# Fitting a minibinder to a zinc-ribbon protein

How does a small helical protein hold a surface where arginines and lysines lie among aromatic rings and exposed backbone? Charged groups need water or polar partners, nonpolar groups favor burial, and backbone hydrogen bonds demand precise geometry. This site, on a zinc-ribbon domain-containing protein from Alphaproteobacteria, poses all three problems.

Target sequence: MARRDNLADDWPPLRTITDLALGHWNVRLSCPHCKYIRVVSGGGLWYLFYNRHWSDNVREAPRRLFCARCRVRNGKKVAPRIEKTKDAPTGDSLPDPSDYEWKKLIARHRS

Starting minibinder: MKKIKKKLEELMNEFGSVEDLISWLKKIKLSAKEVKIFMKLLAKNGDEDTKELIKALKEILKRVEKEEKQ

Predicted starting complex, target first:
């Protein structure tokens, strides 16, 4: 992969969790209400959405999730903010896709 | 409610779906009273997912009430 002279990483606009996974980003999930933060792997989050057949559009994806603390404490559904990060994942690991499934993802995305 | 909060945070990876919450609620032992309280709490903040969750909680409530009679 060639880089520009300034070594700026001009990533394409990240519209989907698939884009995040392909760019080798992790995902920072944060609750805008209680401020809890969790980092999950991009591949793991992609695999979760893939297995559940959910749209992984980053505008739609937060609607599939909610902050458990707010849901239990207040009954309030508070969707997380989704941000890319290079920070290491925190908490329990999500299952990663197999190499075969990952290669299928890459082939489908570029076609 | 503190018991439910602690177990939920341990089981749901702190950010979960309605499906994850339903699965977790089926795994823990809740009293009929606790289920009813949670249903009332959820009804105050109704949205599209809340209807599905309340429907699942009604099913859980029927099972728990049957078990409590035994």
């Amino acid at each position: 992969m060639a880089r520009r002279d300034n070594l700026a990483d001009d990533w394409p606009p990240l519209r989907t969790i698939t884009d995040l996974a392909l760019g080798h980003w992790n995902v920072r999930l944060s609750c805008p209400h209680c401020k809890y933060i969790r980092v999950v792997s991009g591949g793991g989050l992609w695999y979760l959405f893939y297995n559940r057949h959910w749209s992984d559009n980053v505008r739609e994806a937060p609607r599939r999730l909610f902050c458990a603390r707010c849901r239990v404490r207040n009954g309030k559904k508070v969707a997380p903010r989704i941000e890319k990060t290079k920070d290491a994942p925190t908490g329990d690991s999500l299952p990663d896709p197999s190499d075969y499934e990952w290669k299928k993802l890459i082939a489908r995305h570029r076609s | 409610m503190k018991k439910i909060k602690k177990k939920l945070e341990e089981l749901m990876n702190e950010f979960g779906s309605v499906e994850d919450l339903i699965s977790w609620l089926k795994k823990i032992k809740l009293s009929a009273k606790e289920v009813k309280i949670f249903m009332k709490l959820l009804a105050k903040n109704g949205d599209e997912d809340t209807k599905e969750l309340i429907k699942a909680l009604k099913e859980i409530l029927k099972r728990v009430e049957k078990e409590e009679k035994q």

All structures and outcomes here are computational estimates, and none has been measured. Each mutant is made from the running best and compared with it.

## The loop after helix 1

Problem: N13H puts histidine in this binder loop, while L21Y puts tyrosine in helix 2. How do the two rings fare?

Solution: The pair is predicted to be damaging. Originally, binder Asn13 grazes target Arg38, and binder Leu21 rests against target Phe66. The mutant cannot be placed reliably, so neither mutation can be singled out. The starting design stays.

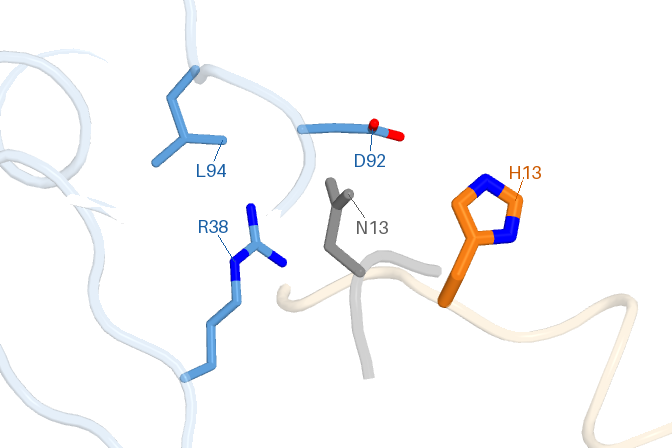
N13H is overlaid on the earlier pose near target Arg38 and Asp92, with the old side chain gray, the new one orange and target residues blue. Only one of the repeated predictions is pictured each time, with dashes for its possible hydrogen bonds; the text counts only contacts that most of the models share.

Problem: What happens when G16M gives a loop glycine a long, nonpolar side chain?

Solution: Predicted affinity rises, and this mutant becomes the running best. Binder Met16 keeps glycine's backbone hydrogen bond with target Phe66 and adds packing against Phe66 and Ala68. The gain plausibly comes from covering nonpolar surface without disturbing the backbone pairing.

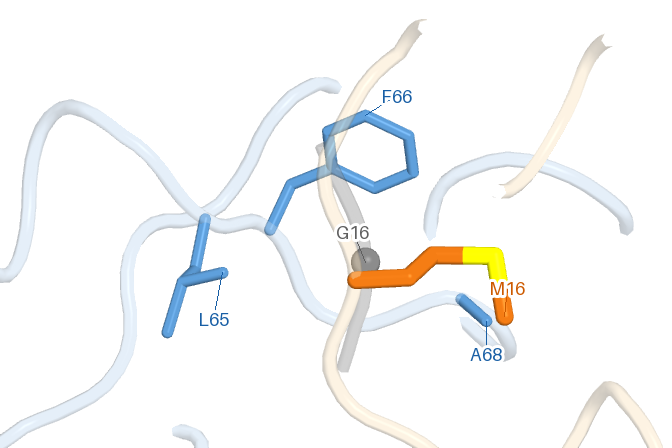
G16M is shown with target Leu65, Phe66 and Ala68.

Problem: Does N13S, a smaller polar residue in the loop, make a difference?

Solution: It is predicted to be tolerated, but is not kept. In the running best, binder Asn13 lies against target Tyr36 and makes a backbone hydrogen bond to it, whereas serine only brushes target Arg38. Those asparagine contacts appear dispensable.

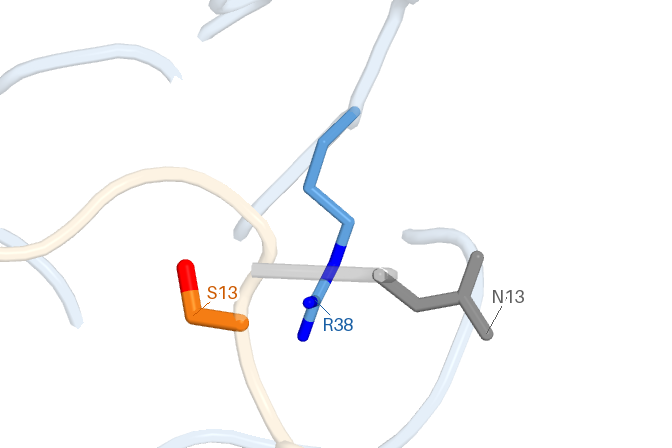
N13S is shown beside target Arg38.

Problem: F15Y adds a single hydroxyl to the loop. What follows?

Solution: Predicted affinity falls sharply, and the mutation is dropped. Binder Phe15 nestles among target Leu29, Ser30, Cys31, Tyr36, Arg38, Cys67 and Pro80, while the mutant has no dependable bound structure. This pocket may lack room or a partner for the hydroxyl.

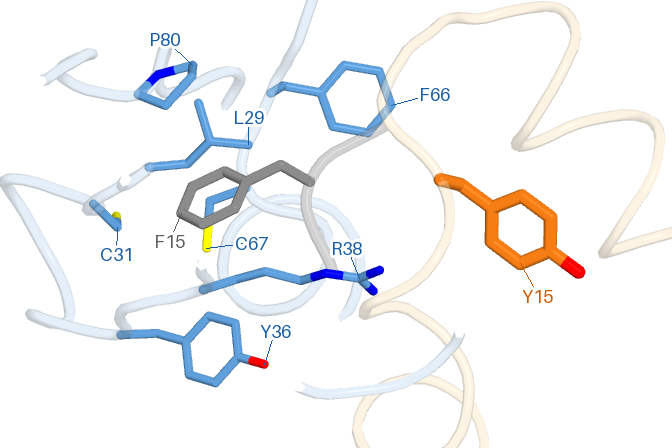
F15Y is overlaid on the earlier pose among target Leu29, Cys31, Tyr36, Arg38, Cys67 and Pro80.

Problem: What if M12Q and S17E bring an amide and an acid into the loop?

Solution: Together they are predicted to be harmless, leaving the running best unchanged. Binder Glu17 replaces serine's hydrogen bond to target Arg52 with a salt bridge and still touches target Trp54. Binder Gln12 gives up methionine's packing against target Arg69 and Arg73, merely skimming Tyr36, Gly91 and Asp92. Gains and losses may cancel.

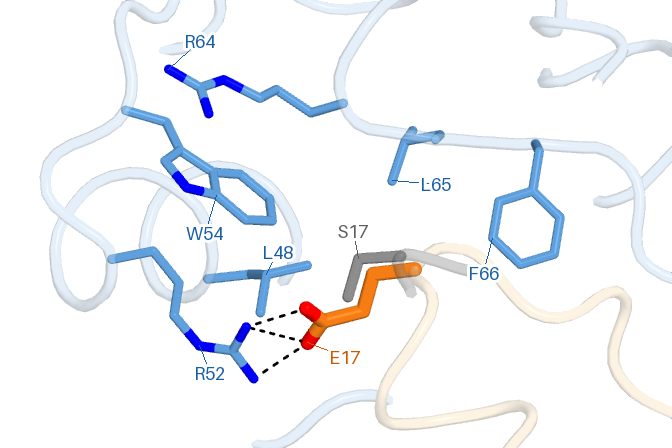
S17E is shown with target Arg52, Trp54 and Arg64.

Problem: M12D puts a short acid in the loop, and L41T puts threonine in helix 3. What is their joint effect?

Solution: The combination is expected to help, and both are carried forward. Binder Asp12 leaves target Arg69 and Arg73 to lie against Gly91 and Asp92, making backbone-mediated hydrogen bonds with target Arg38 and Asp92 despite the latter's like charge. Binder Thr41 keeps contact with target Asn74 but loses Gly75, while helix 1 gains packing against target Ala68 and Val72. The new contacts may outweigh the repulsion, though neither mutation can be credited alone.

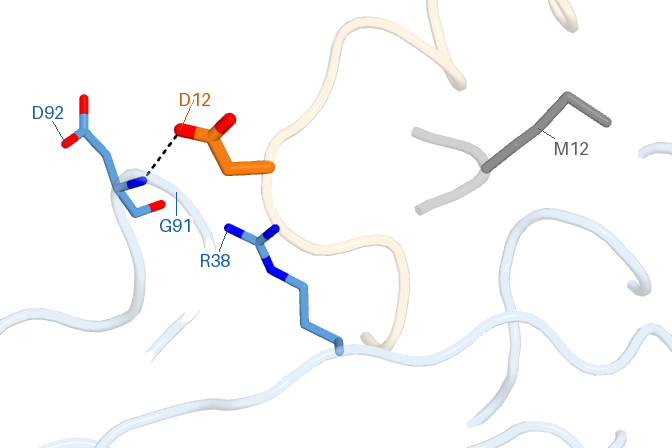
M12D is shown with target Arg38, Gly91 and Asp92.

## Helix 2 and the loop before helix 4

Problem: How does helix 2 respond to L21Q, which exchanges hydrocarbon for an amide?

Solution: The mutant is far inferior by the score, so leucine stays. Binder Gln21 hydrogen-bonds to target Arg71 and the backbone of Phe66, but leucine's packing against Phe66 disappears. New polar bonds apparently cannot repay the loss of that nonpolar contact.

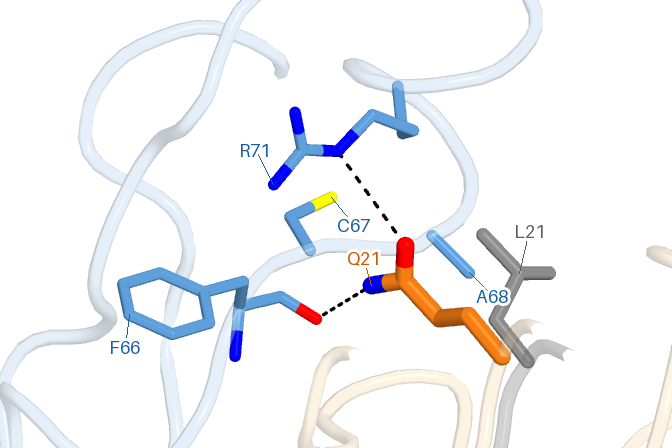
L21Q is shown with target Phe66, Ala68 and Arg71.

Problem: D47Y replaces an acid with an aromatic ring in the loop before helix 4. Which does this basic target favor?

Solution: Tyrosine is predicted to be advantageous and joins the running best. Binder Asp47 formed a salt bridge with target Arg71; Tyr47 instead lies along target Lys76 and Lys77 and hydrogen-bonds to the latter's backbone. Lysine's hydrocarbon stem can suit a ring. Binder Asp49 also takes over the bridge to Arg71, which probably limits the cost.

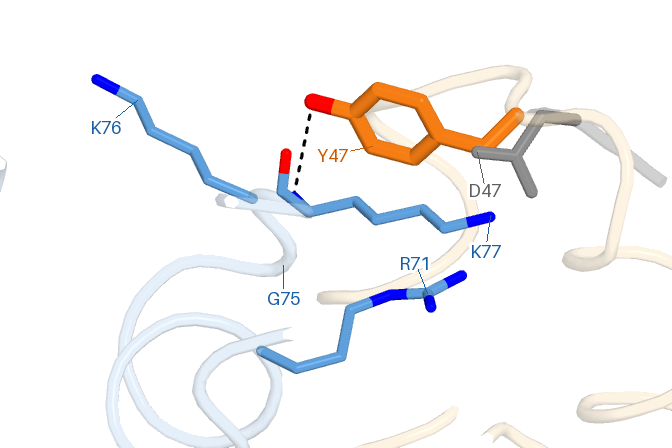
D47Y is shown with target Arg71, Lys76 and Lys77.

Problem: What comes of two glutamates, N45E in this loop and D49E in helix 4?

Solution: They are expected to hurt and are not kept. Binder Glu45 loses asparagine's hydrogen bond to the backbone of target Gly75. Binder Glu49 retains the salt bridge with target Lys77 but loses the one with Arg71. Either loss could be responsible.

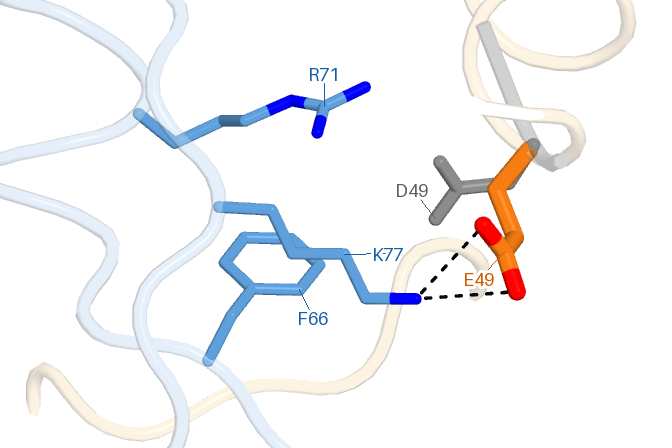
D49E is shown with target Phe66, Arg71 and Lys77.

Problem: How does L21N fare, with an amide closer to leucine's size?

Solution: It is predicted to be very harmful. Binder Leu21, which stays, covers target Phe66, whereas asparagine yields no trustworthy complex. Since both amides fare badly, polarity seems a likelier cause than length.

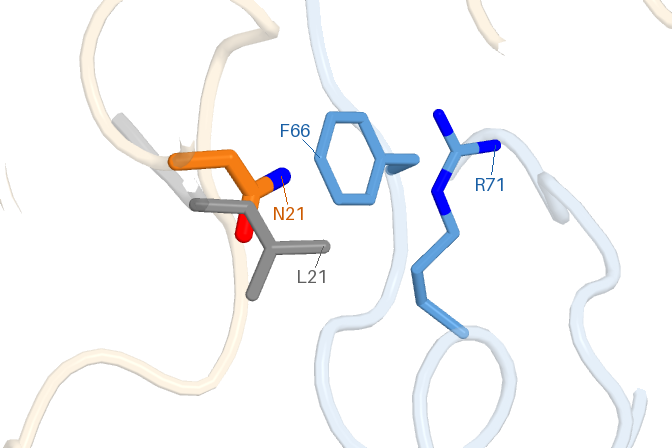
L21N is shown with target Phe66 and Arg71.

## Around target Tyr36 and Phe66

Problem: E14D shortens an acid in the loop after helix 1. Does its reach matter?

Solution: Predicted affinity holds about level, and glutamate stays. Binder Asp14 preserves the contact with target Tyr36, the backbone hydrogen bond with Ala68 and the salt bridge with Arg69. An added bridge to target Arg38 brings no evident benefit.

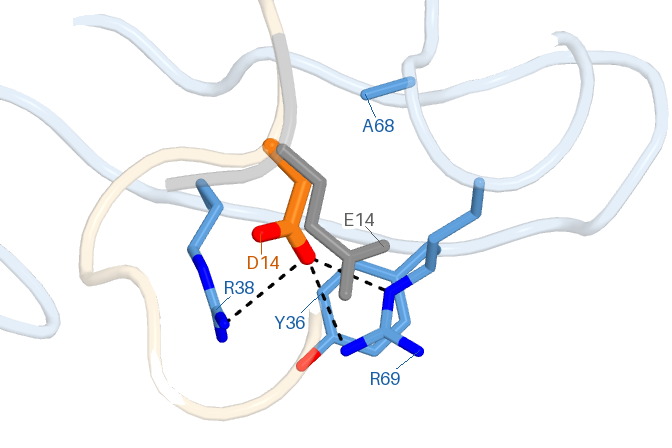
E14D is shown with target Tyr36, Arg38, Ala68 and Arg69.

Problem: How does F15Y fare now that the binder carries M12D, L41T and D47Y?

Solution: It is again predicted to be severely damaging and is discarded. Binder Phe15 occupies the same target pocket, and tyrosine again leaves the binding arrangement uncertain. The repeat suggests a constraint local to that pocket.

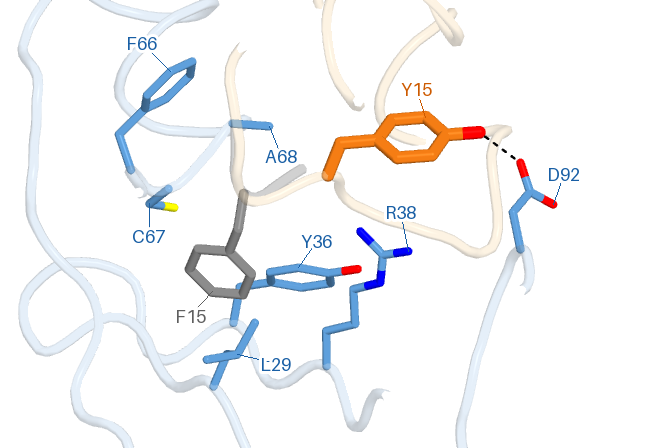
F15Y is shown among target Leu29, Tyr36, Arg38 and Cys67.

Problem: What about K5R in helix 1 together with F15K in the loop?

Solution: Predicted affinity drops steeply, and neither is kept. Binder Lys5 had leaned on target Arg73 while binder Phe15 filled its pocket; the mutant has no credible placement. Burying a charge in place of the ring is a likely cost, although the mutations are not separated.

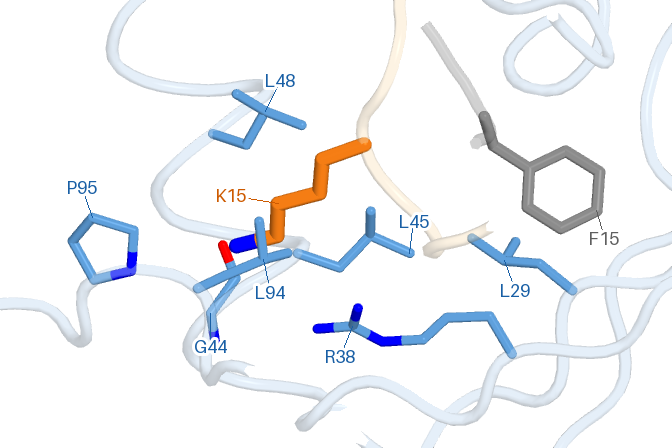
F15K is overlaid on the earlier pose near target Leu29, Arg38, Leu45 and Leu48.

Problem: L8I moves a side-chain branch in helix 1, and L21Y enlarges a side chain in helix 2. What results?

Solution: This mutant is inferior by the score, so both leucines remain. Binder Tyr21 keeps target Phe66 and also reaches Arg71 and Val72. Binder Ile8 keeps target Val72 but loses Ala68, and binder Lys5 and Glu9 let go of target Arg73. Either mutation might be shifting helix 1.

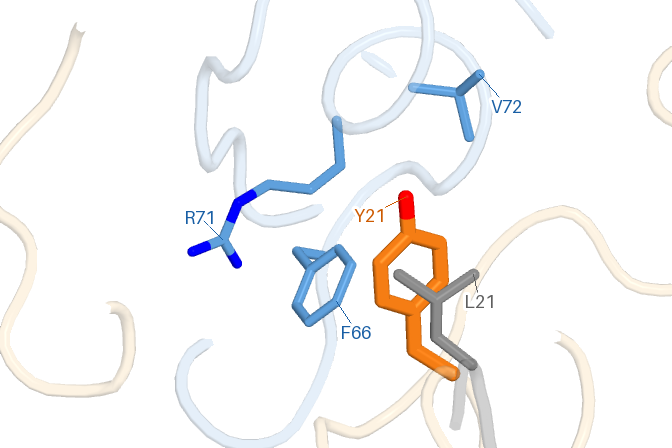
L21Y is shown with target Phe66, Arg71 and Val72.

## Along the target's arginine-rich helix

Problem: D49L makes a charged position in binder helix 4 nonpolar. How does the design respond?

Solution: The mutation is expected to hurt badly and is dropped. Binder Asp49 bridges target Arg71 and Lys77, while the mutant cannot be positioned with confidence. Leucine cannot pair with those charges, which probably explains the loss.

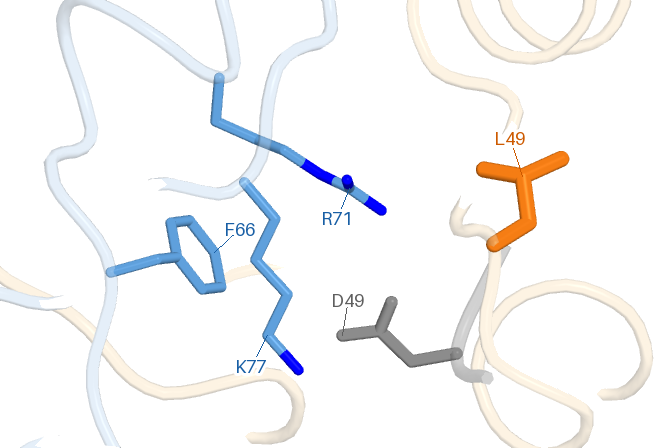
D49L is shown with target Phe66, Arg71 and Lys77.

Problem: What happens when E14K reverses a charge in the loop after helix 1?

Solution: The reversal is predicted to be helpful and enters the running best. Binder Lys14 retains the packing against target Tyr36 and the backbone pairing with Ala68, and adds a backbone hydrogen bond to Tyr36. Its positive charge sits near target Arg69, glutamate's former partner, but binder Glu9 now bridges to that arginine. This exchange may offset the repulsion.

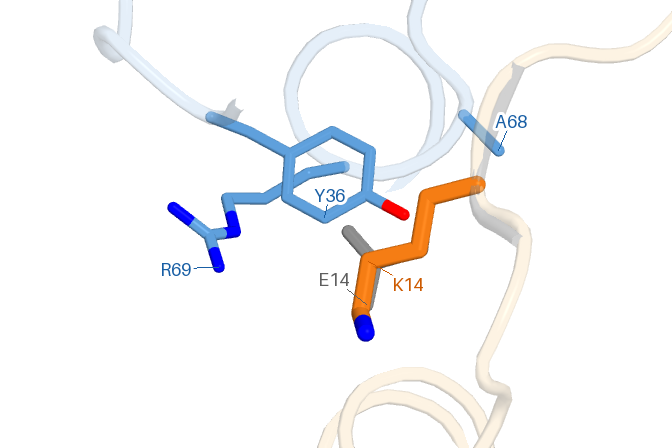
E14K is shown with target Tyr36, Ala68 and Arg69.

Problem: F38Y adds a hydroxyl to a ring in helix 3. What does it do here?

Solution: It is predicted to be tolerated, without displacing the running best. Binder Tyr38 keeps phenylalanine's contact with target Val72, touches Arg71 and hydrogen-bonds to its backbone. Binder Leu42 meanwhile loses contact with Arg71, perhaps making an even trade.

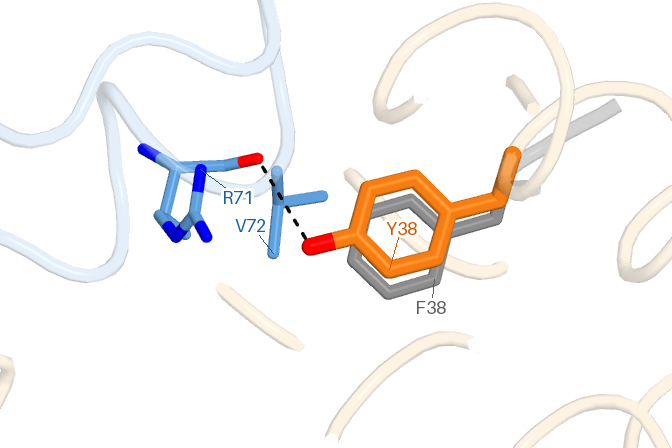
F38Y is shown with target Arg71 and Val72.

## The whole interface

The overall best carries M12D, E14K, G16M, L41T and D47Y, and its predicted binding is far better than the starting design's.

Final sequence: MKKIKKKLEELDNKFMSVEDLISWLKKIKLSAKEVKIFMKTLAKNGYEDTKELIKALKEILKRVEKEEKQ

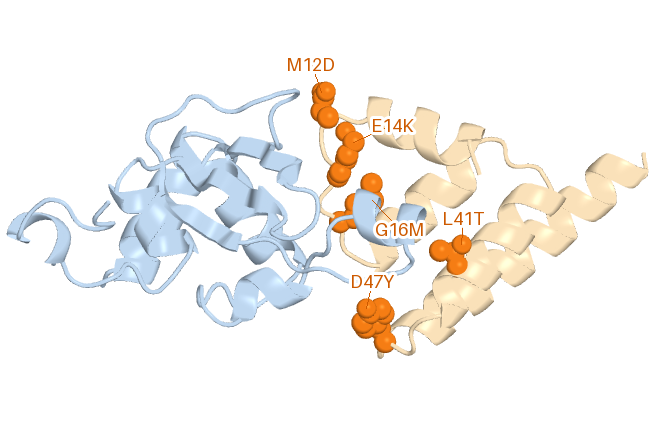
The final complex shows the target in pale blue, the binder in pale orange and the mutated side chains as orange spheres.

The predictions favor a binder loop that seats Phe15 in the pocket around target Leu29, Tyr36 and Cys67, with the flanking backbone paired to target Ala68 and Phe66. Methionine is preferred to glycine at binder position 16. Position 14 accepts either charge, with lysine ahead, while binder Asp12 and Thr41 are supported only as a pair.

Beyond that loop, the predictions favor nonpolar Leu21 against target Phe66, aromatic Tyr47 along target Lys76 and Lys77, and the short acid Asp49 between target Arg71 and Lys77. They argue against a hydroxyl, and probably a charge, at binder position 15, amides at 21 and leucine at 49. Although the site is basic, extra acids bring no automatic predicted gain: each side chain has to suit its immediate neighbors.